# Designing an antibody Fv against the AKT2 KHA domain

The target is the KHA domain of the potassium channel AKT2 from Oryza sativa subsp. japonica.

Target sequence: RVSIYRGHPFVRNRSSEAGKLINLPGTMEEFRIIIEEKLKVDARKTLIMNDEGAEIDSIDVIRDNDKLFIVTEEHMTAVASMDSVSGS

Starting design, numbered sequentially along each chain: VH: QVQLVQSGAEVKKPGASVKVSCKASGYTFTDDSIHWVRQAPGQGLEWMGYINPKNGDTKYAQNFQDRVTMTRDTSISTAYMELSRLRSDDTAVYYCARSNEFISDYIFDYWGQGTTVTVSS VL: DIVMSQSPSSLSASVGDRVTITCKSSQSIFHRRARIYFLAWYQQKPGKSPKLLIYWIKLLESGVPDRFSGSGSGTDFTLTISSLQPEDFATYYCQQALNLATFGQGTKLEIK

In silico complex, binder last:
């Protein structure tokens, strides 16, 4: 079983939201469906991170009692463009 | 969809208190904090504080620490801001606003319509 | 306390003009671990609530026209309207969100 959270592990206030406990499915595709249902987000436009900020892209690396943070792709766009902050 | 609806205008005398309500709809009330921001006539925006509706935790701007109380009633999805010991320079429009936890604790994507509070002797 | 300073305090421009508004923070508003600047821009029309335009320097909120853009680094930030429209006259506020929330004093944009 794992806990899923809304927002980036480094910027969110953990005391403002309790994680949702779920049974880990067998595939990432199934996992994204659960994320969409439980967190009411478009999971195709999100990244999954652990509590140290590492991106999780395979179900096989997730362990029991892991805390997983669901991060929007807009956050990653803002990070990836620090050298080019001009634009819309 | 997401909507914050505030209570109506208030006229108060110096020394009184005012309590403004902010009713949320269109999202899960306990998911995102409610902030209060005021704007004096012809002036800019001043952040006053927030409440976390899930657990009732608050944080107040230093200038309001000893006069403001923020509460909520989760059964009716409503946040409240009470400002005490009013003085004439508290005359302002008071807004509630939602921070979106996917963005930031302090960036406000939805705002109430504002509540005018007039303090006059 | 992080102070946000806007310039100019007001300006007039014609429809079709490029308009630039600047904002300076008294200290860095970069979140080191997330590697994001916590800067937002709001538009407020007379008698209306503020409306979020841009967050994290340059990301447009849903429904905001692409003539609005943001840029900046360090402590200096800019909002640009590439081709001013009649509906753009308003007061614009920058805001830091790194440590609590503080707003610039506002820039009133009037259309000639």
């Amino acid at each position: 079983r794992v806990s899923i959270y809304r927002g980036h592990p480094f910027v969110r206030n953990r005391s403002s939201e309790a994680g949702k406990l779920i049974n880990l499915p067998g595939t990432m595709e199934e996992f994204r469906i659960i994320i969409e249902e439980k967190l009411k987000v478009d999971a195709r436009k999100t990244l999954i991170m652990n509590d140290e900020g590492a991106e999780i892209d395979s179900i096989d690396v997730i362990r029991d009692n892991d805390k997983l943070f669901i991060v929007t792709e807009e956050h990653m766009t803002a990070v990836a463009s620090m050298d080019s902050v001009s634009g819309s | 969809q997401v909507q914050l609806v505030q209570s109506g205008a208030e006229v108060k005398k110096p020394g009184a208190s005012v309590k403004v309500s902010c009713k949320a709809s269109g999202y899960t009330f306990t998911d995102d904090s409610i902030h209060w921001v005021r704007q004096a006539p012809g002036q800019g925006l001043e952040w006053m504080g927030y409440i976390n509706p899930k657990n009732g935790d608050t944080k107040y701007a230093q200038n309001f620490q000893d006069r403001v109380t923020m509460t909520r009633d989760t059964s009716i999805s409503t946040a409240y801001m009470e400002l005490s010991r009013l003085r004439s320079d508290d005359t302002a429009v008071y807004y509630c606003a939602r921070s979106n936890e996917f963005i930031s604790d302090y960036i406000f994507d939805y705002w109430g319509q504002g509540t005018t509070v007039t303090v006059s002797s | 306390d992080i102070v946000m300073s806007q310039s100019p305090s007001s300006l007039s421009a014609s429809v079709g003009d490029r308009v630039t508004i600047t904002c300076k923070s008294s200290q860095s508003i970069f979140h080191r671990r997330a590697r994001i600047y916590f800067l937002a821009w709001y538009q407020q029309k007379p008698g209306k609530s503020p409306k979020l335009l841009i967050y994290w320097i340059k990301l447009l909120e849903s429904g905001v026209p692409d003539r609005f853009s943001g840029s900046g680094s360090g402590t200096d930030f800019t909002l640009t309207i590439s081709s001013l429209q009649p509906e753009d006259f308003a007061t614009y506020y920058c805001q830091q969100a790194l440590n609590l929330a503080t707003f610039g004093q506002g820039t009133k944009l009037e259309i000639k």

Every structure and effect on binding described here comes from computation, not experiment.

## CDR-H3 and nearby loops

The first mutant combines VH I34M and F102Y. VH I34 has no steady target contact, while VH F102 rests against target R6, G7, V41 and T72. Does the pair improve binding, or is it a liability?

Prediction: It improves binding slightly, and both replacements carry forward. The pose shifts, VH Y102 packs only against target R6, and VH M34 makes no steady contact. The VL A34 backbone gains a hydrogen bond to target H75, while VH E101 loses its salt bridge to target R6. These mixed changes do not clearly explain the gain.

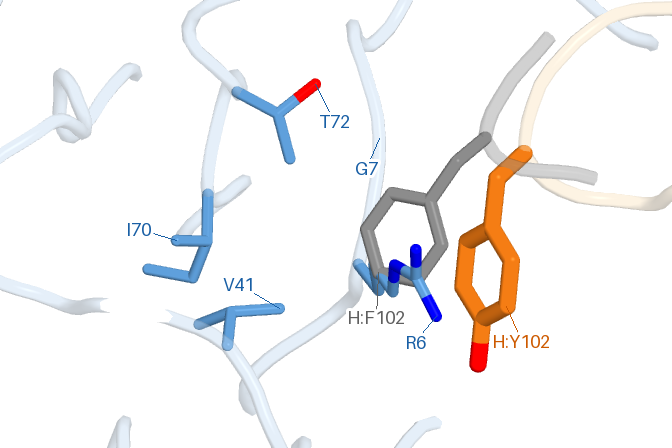
VH F102Y is shown with the old side chain gray, the new one orange, and target R6, G7, V41, I70 and T72 blue. Dashes in these pictures mark polar contacts in a single prediction; the text counts only contacts that most of the models share.

VH E101 and D105 both form salt bridges with target R12, VH Y102 touches target R6, and VL R33 lies against target F10. How does predicted affinity change with VH E101K, Y102F and D105P plus VL R33I?

Prediction: It falls sharply, and no reliable pose emerges. Removing two acidic partners of target R12 and adding a positive charge is a plausible cause, though no replacement is tested alone.

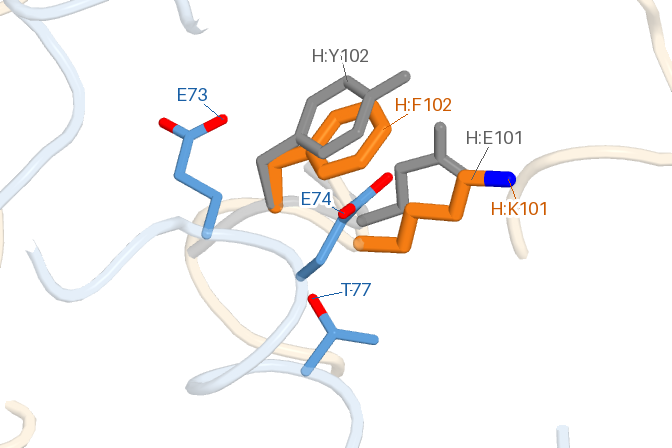
VH Y102F and E101K appear with target E73, E74 and T77, the old binder overlaid on the new pose.

Another mutant carries VH S104L and D105Y with VL R33W and R35H. VH S104 grazes target V11 and R12, and VH D105 engages target R12 and the N13 backbone. VL R33 and R35 touch target F10 and V79, respectively. Is this beneficial, detrimental or neutral?

Prediction: Strongly detrimental. The binder cannot be placed with confidence. The lost salt bridge and added bulk may both contribute.

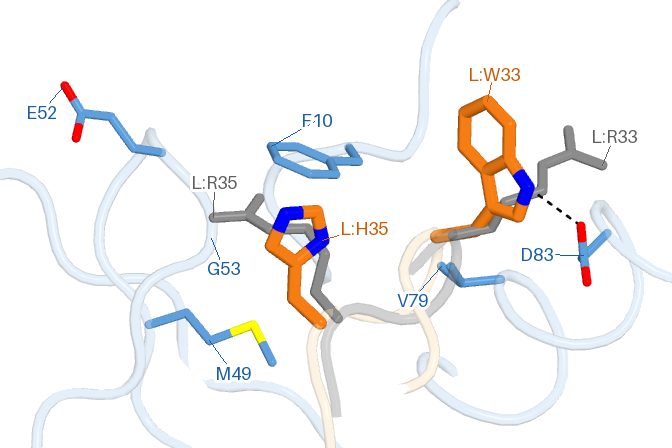
VL R35H and R33W appear with target F10, M49, E52, G53, V79 and D83, the old binder overlaid on the new pose.

## The VL loops and CDR-H3

VL Y37 only brushes target M82, as VL K58 does target T77. Do VL Y37F and K58S improve binding, or are they a liability?

Prediction: They are a liability, and the pose becomes uncertain. Such light contacts do not explain the loss.

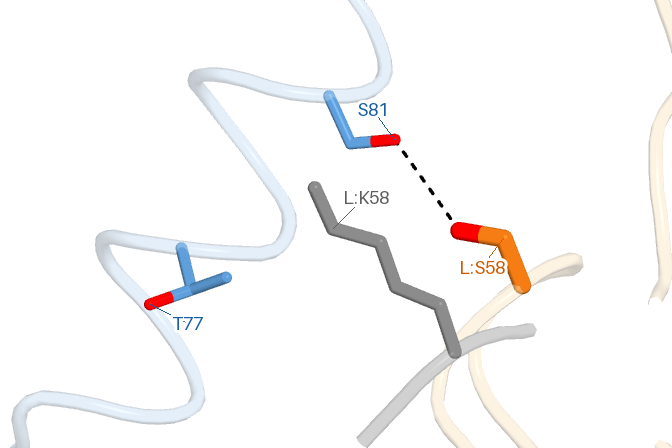
VL K58S is shown with target T77 and S81.

VH E101 pairs with target R12, and VH I103 grazes target V11. VL R33 and F38 pack against target F10 and V11, respectively. What happens to predicted affinity with VH E101K and I103F plus VL R33Y and F38D?

Prediction: It drops steeply, leaving no dependable pose. Likely costs include reversing a paired charge and putting aspartate against a hydrophobic valine.

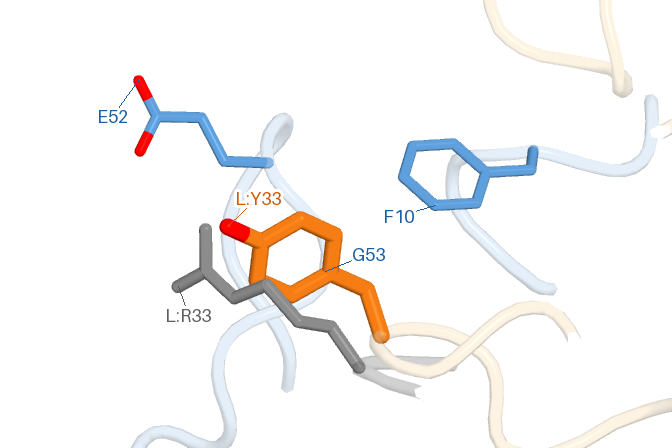
VL R33Y appears with target F10, E52 and G53, the old binder overlaid on the new pose.

VL A34 hydrogen-bonds through its backbone to target H75, and VL L59 touches target E74 and T77. Which label fits VL A34V with L59K: beneficial, detrimental or neutral?

Prediction: Neutral, so neither is kept. VL V34 retains the hydrogen bond and adds packing against target H8 and F10, while VL K59 touches only target E74. As the pose shifts, VH D31 engages target R6 and K20, but VH E101 releases target R12. Gains and losses may cancel.

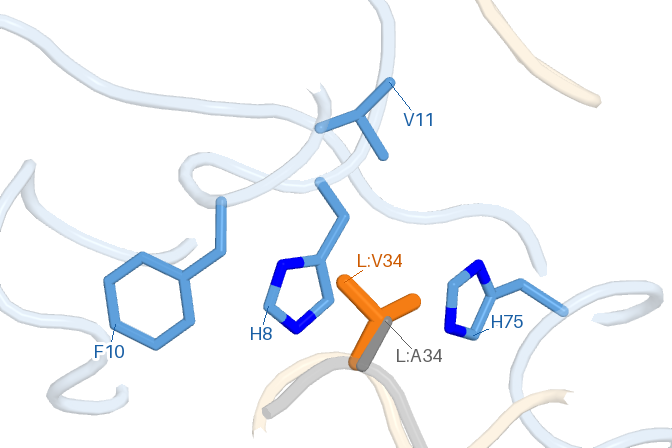
VL A34V is shown with target H8, F10, V11 and H75.

The next mutant joins VH E101R, Y102F and I103L with VL N99G. The old VH residues meet target R12, R6 and, faintly, V11, respectively; VL N99 has no steady contact. Does this improve binding, or is it a liability?

Prediction: It is a liability, with no trustworthy pose. Arginine in place of VH E101 could repel target R12, although the other replacements may contribute.

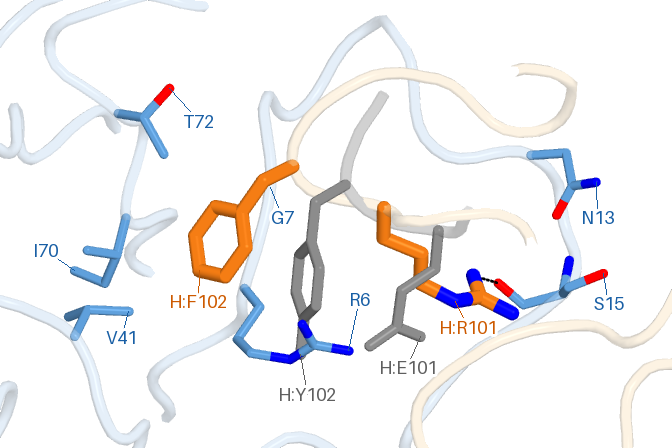
VH E101R and Y102F are shown with target R6, G7, N13, S15, V41, I70 and T72.

VL H31 packs against target F10 and hydrogen-bonds to its backbone. VL I36 sits against target H75, A78 and V79. How does predicted affinity respond to VL H31N and I36F?

Prediction: It falls greatly, and the binding geometry is unresolved. A rigid phenyl ring may fit poorly against the target helix where isoleucine sat, but this mutant cannot separate the two replacements.

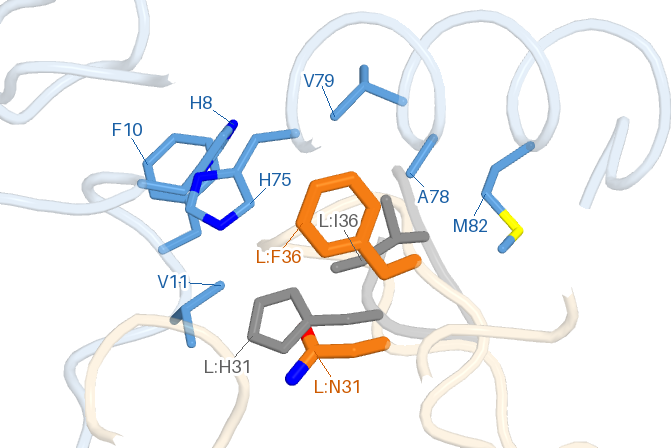
VL I36F and H31N are shown with target H8, F10, V11, H75, A78, V79 and M82.

## Around target R6, R12 and the helix bearing H75

VH D31 makes only glancing contact with target R12, whereas VL W56 covers target E74, H75 and A78. Is VH D31W with VL W56S beneficial, detrimental or neutral?

Prediction: Strongly detrimental, without a reliable pose. Serine probably cannot replace tryptophan's broad contact with the helix, and the new bulk in VH may add to the cost.

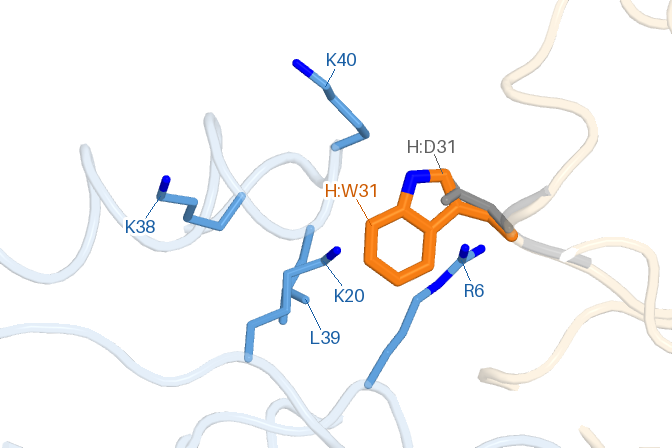
VH D31W appears with target R6, K20, K38, L39 and K40, the old binder overlaid on the new pose.

VH Y102 leans on target R6, and VL R35 on target V79. Do VH Y102W and VL R35M improve binding, or are they a liability?

Prediction: They improve binding, and this mutant becomes the best design so far. VH W102 reaches target R6, G7, L39, V41, I70 and T72, while VL M35 still touches target V79. VH D31 and D32 gain salt bridges to target K20 and R6, respectively. The larger indole ring plausibly covers this largely hydrophobic patch better, though its effect is not isolated.

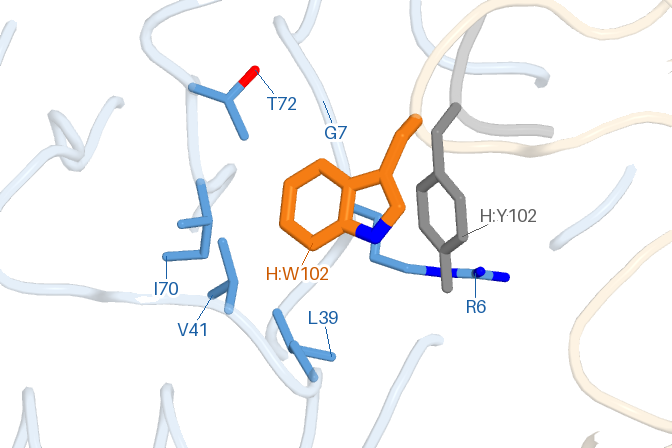
VH Y102W is shown with target R6, G7, L39, V41, I70 and T72.

VH N100 has no lasting target contact, and VH I103 just brushes target V11. How does predicted affinity change with VH N100S and I103N?

Prediction: It falls. Both new residues make backbone hydrogen bonds to target R12, but VL A34 and I36 lose their contacts with target H75. VH D31 also trades its backbone hydrogen bond to target R6 for a salt bridge. The new polar contacts may not repay the looser hold on the helix.

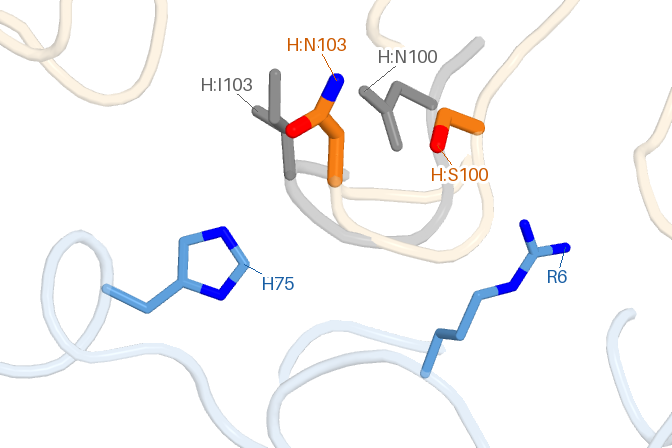
VH I103N and N100S are shown with target R6 and H75.

VH N52 grazes target E17, VH W102 covers the patch around target V41, and VH D105 hydrogen-bonds to target N13. VL R33 touches target F10. Is combining VH N52Y, W102I and D105H with VL R33M beneficial, detrimental or neutral?

Prediction: Strongly detrimental, and no convincing pose is found. Losing both the broad ring and the hydrogen-bonding aspartate may undermine CDR-H3.

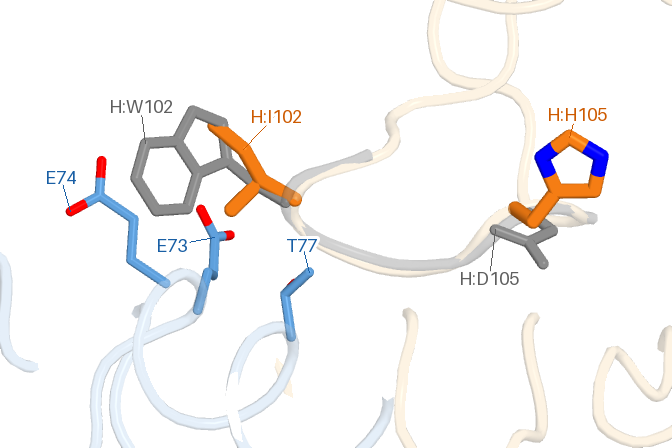
VH W102I and D105H appear with target E73, E74 and T77, the old binder overlaid on the new pose.

In the best design so far, VH E101 forms salt bridges with target R6 and R12, while VH W102 spans the hydrophobic patch. Do VH E101R and W102F improve binding, or are they a liability?

Prediction: They are a severe liability, and the pose is uncertain. The starting design accommodates phenylalanine here, so charge repulsion is the likelier cause, perhaps compounded by the smaller ring.

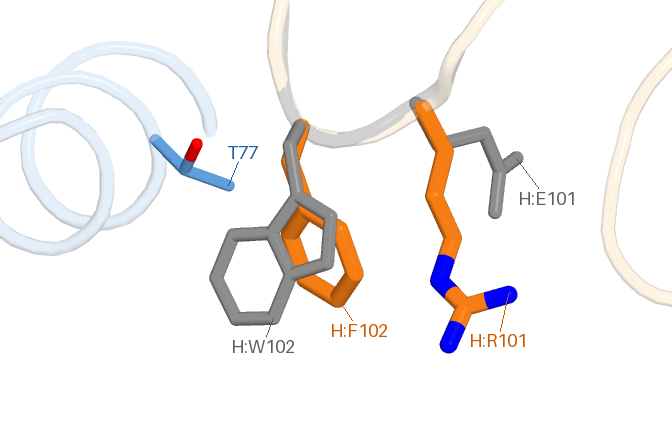
VH W102F and E101R appear with target T77, the old binder overlaid on the new pose.

VH I103 grazes target V11, and VL H31 packs against and hydrogen-bonds to target F10. VL M35 touches target V79, and VL L59 meets target T77 and A78. What happens to predicted affinity with VH I103N plus VL H31N, M35R and L59I?

Prediction: It rises, and all four replacements are kept. VL I59 adds contact with target E74, VL N31 keeps the hydrogen bond but not the packing, and VH N103 and VL R35 keep their predecessors' contacts. VH D31 loses its salt bridge to target K20. A better fit along the helix may help, but no single replacement can be credited. VH I103N and VL H31N both appear in earlier, poorer mutants, so those losses probably depend on the accompanying replacements or the surrounding sequence.

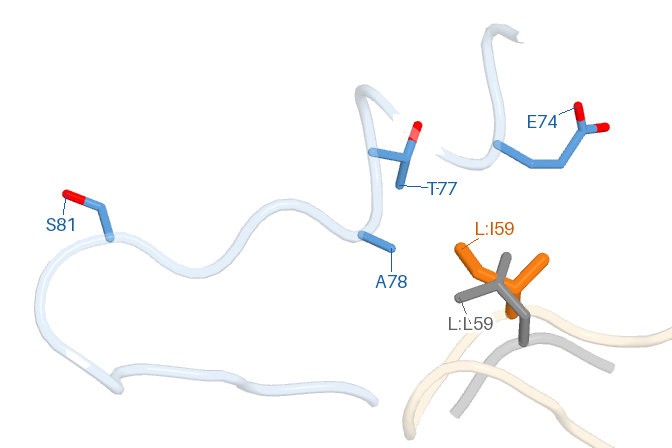
VL L59I is shown with target E74, T77, A78 and S81.

## The whole interface

This last mutant is the best overall, carrying VH I34M, F102W and I103N with VL H31N and L59I. It is predicted to bind far better than the starting design, with moderate confidence in the modelled interface.

Final design: VH: QVQLVQSGAEVKKPGASVKVSCKASGYTFTDDSMHWVRQAPGQGLEWMGYINPKNGDTKYAQNFQDRVTMTRDTSISTAYMELSRLRSDDTAVYYCARSNEWNSDYIFDYWGQGTTVTVSS VL: DIVMSQSPSSLSASVGDRVTITCKSSQSIFNRRARIYFLAWYQQKPGKSPKLLIYWIKILESGVPDRFSGSGSGTDFTLTISSLQPEDFATYYCQQALNLATFGQGTKLEIK

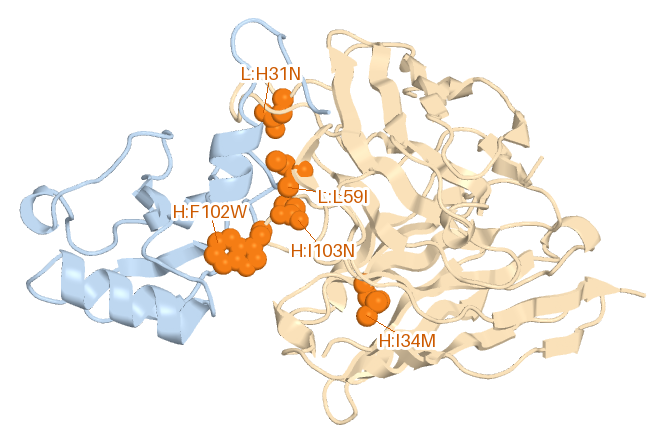
The final complex shows the target in pale blue, the binder in pale orange, and side chains that differ from the start as orange spheres.

In VH, the predictions favor a large aromatic flanked by acids. VH W102 covers target L39, V41 and I70, while VH D32, E101 and D105 complement target R6 and R12.

In VL, they favor aromatic W56 and branched, hydrophobic I36 and I59 against the target helix at E74 to A78, with the VL A34 backbone bonded to target H75. At the target's F10 and V11 loop, they favor a hydrogen-bonding side chain such as VL N31, plus packing from VL R33 and F38.

They argue against a positive charge at VH 101, removing the acid at VH 105, shrinking VH W102 or VL W56, enlarging VL I36, and putting an acid at VL 38. Each warning is an inference from mutants carrying several replacements.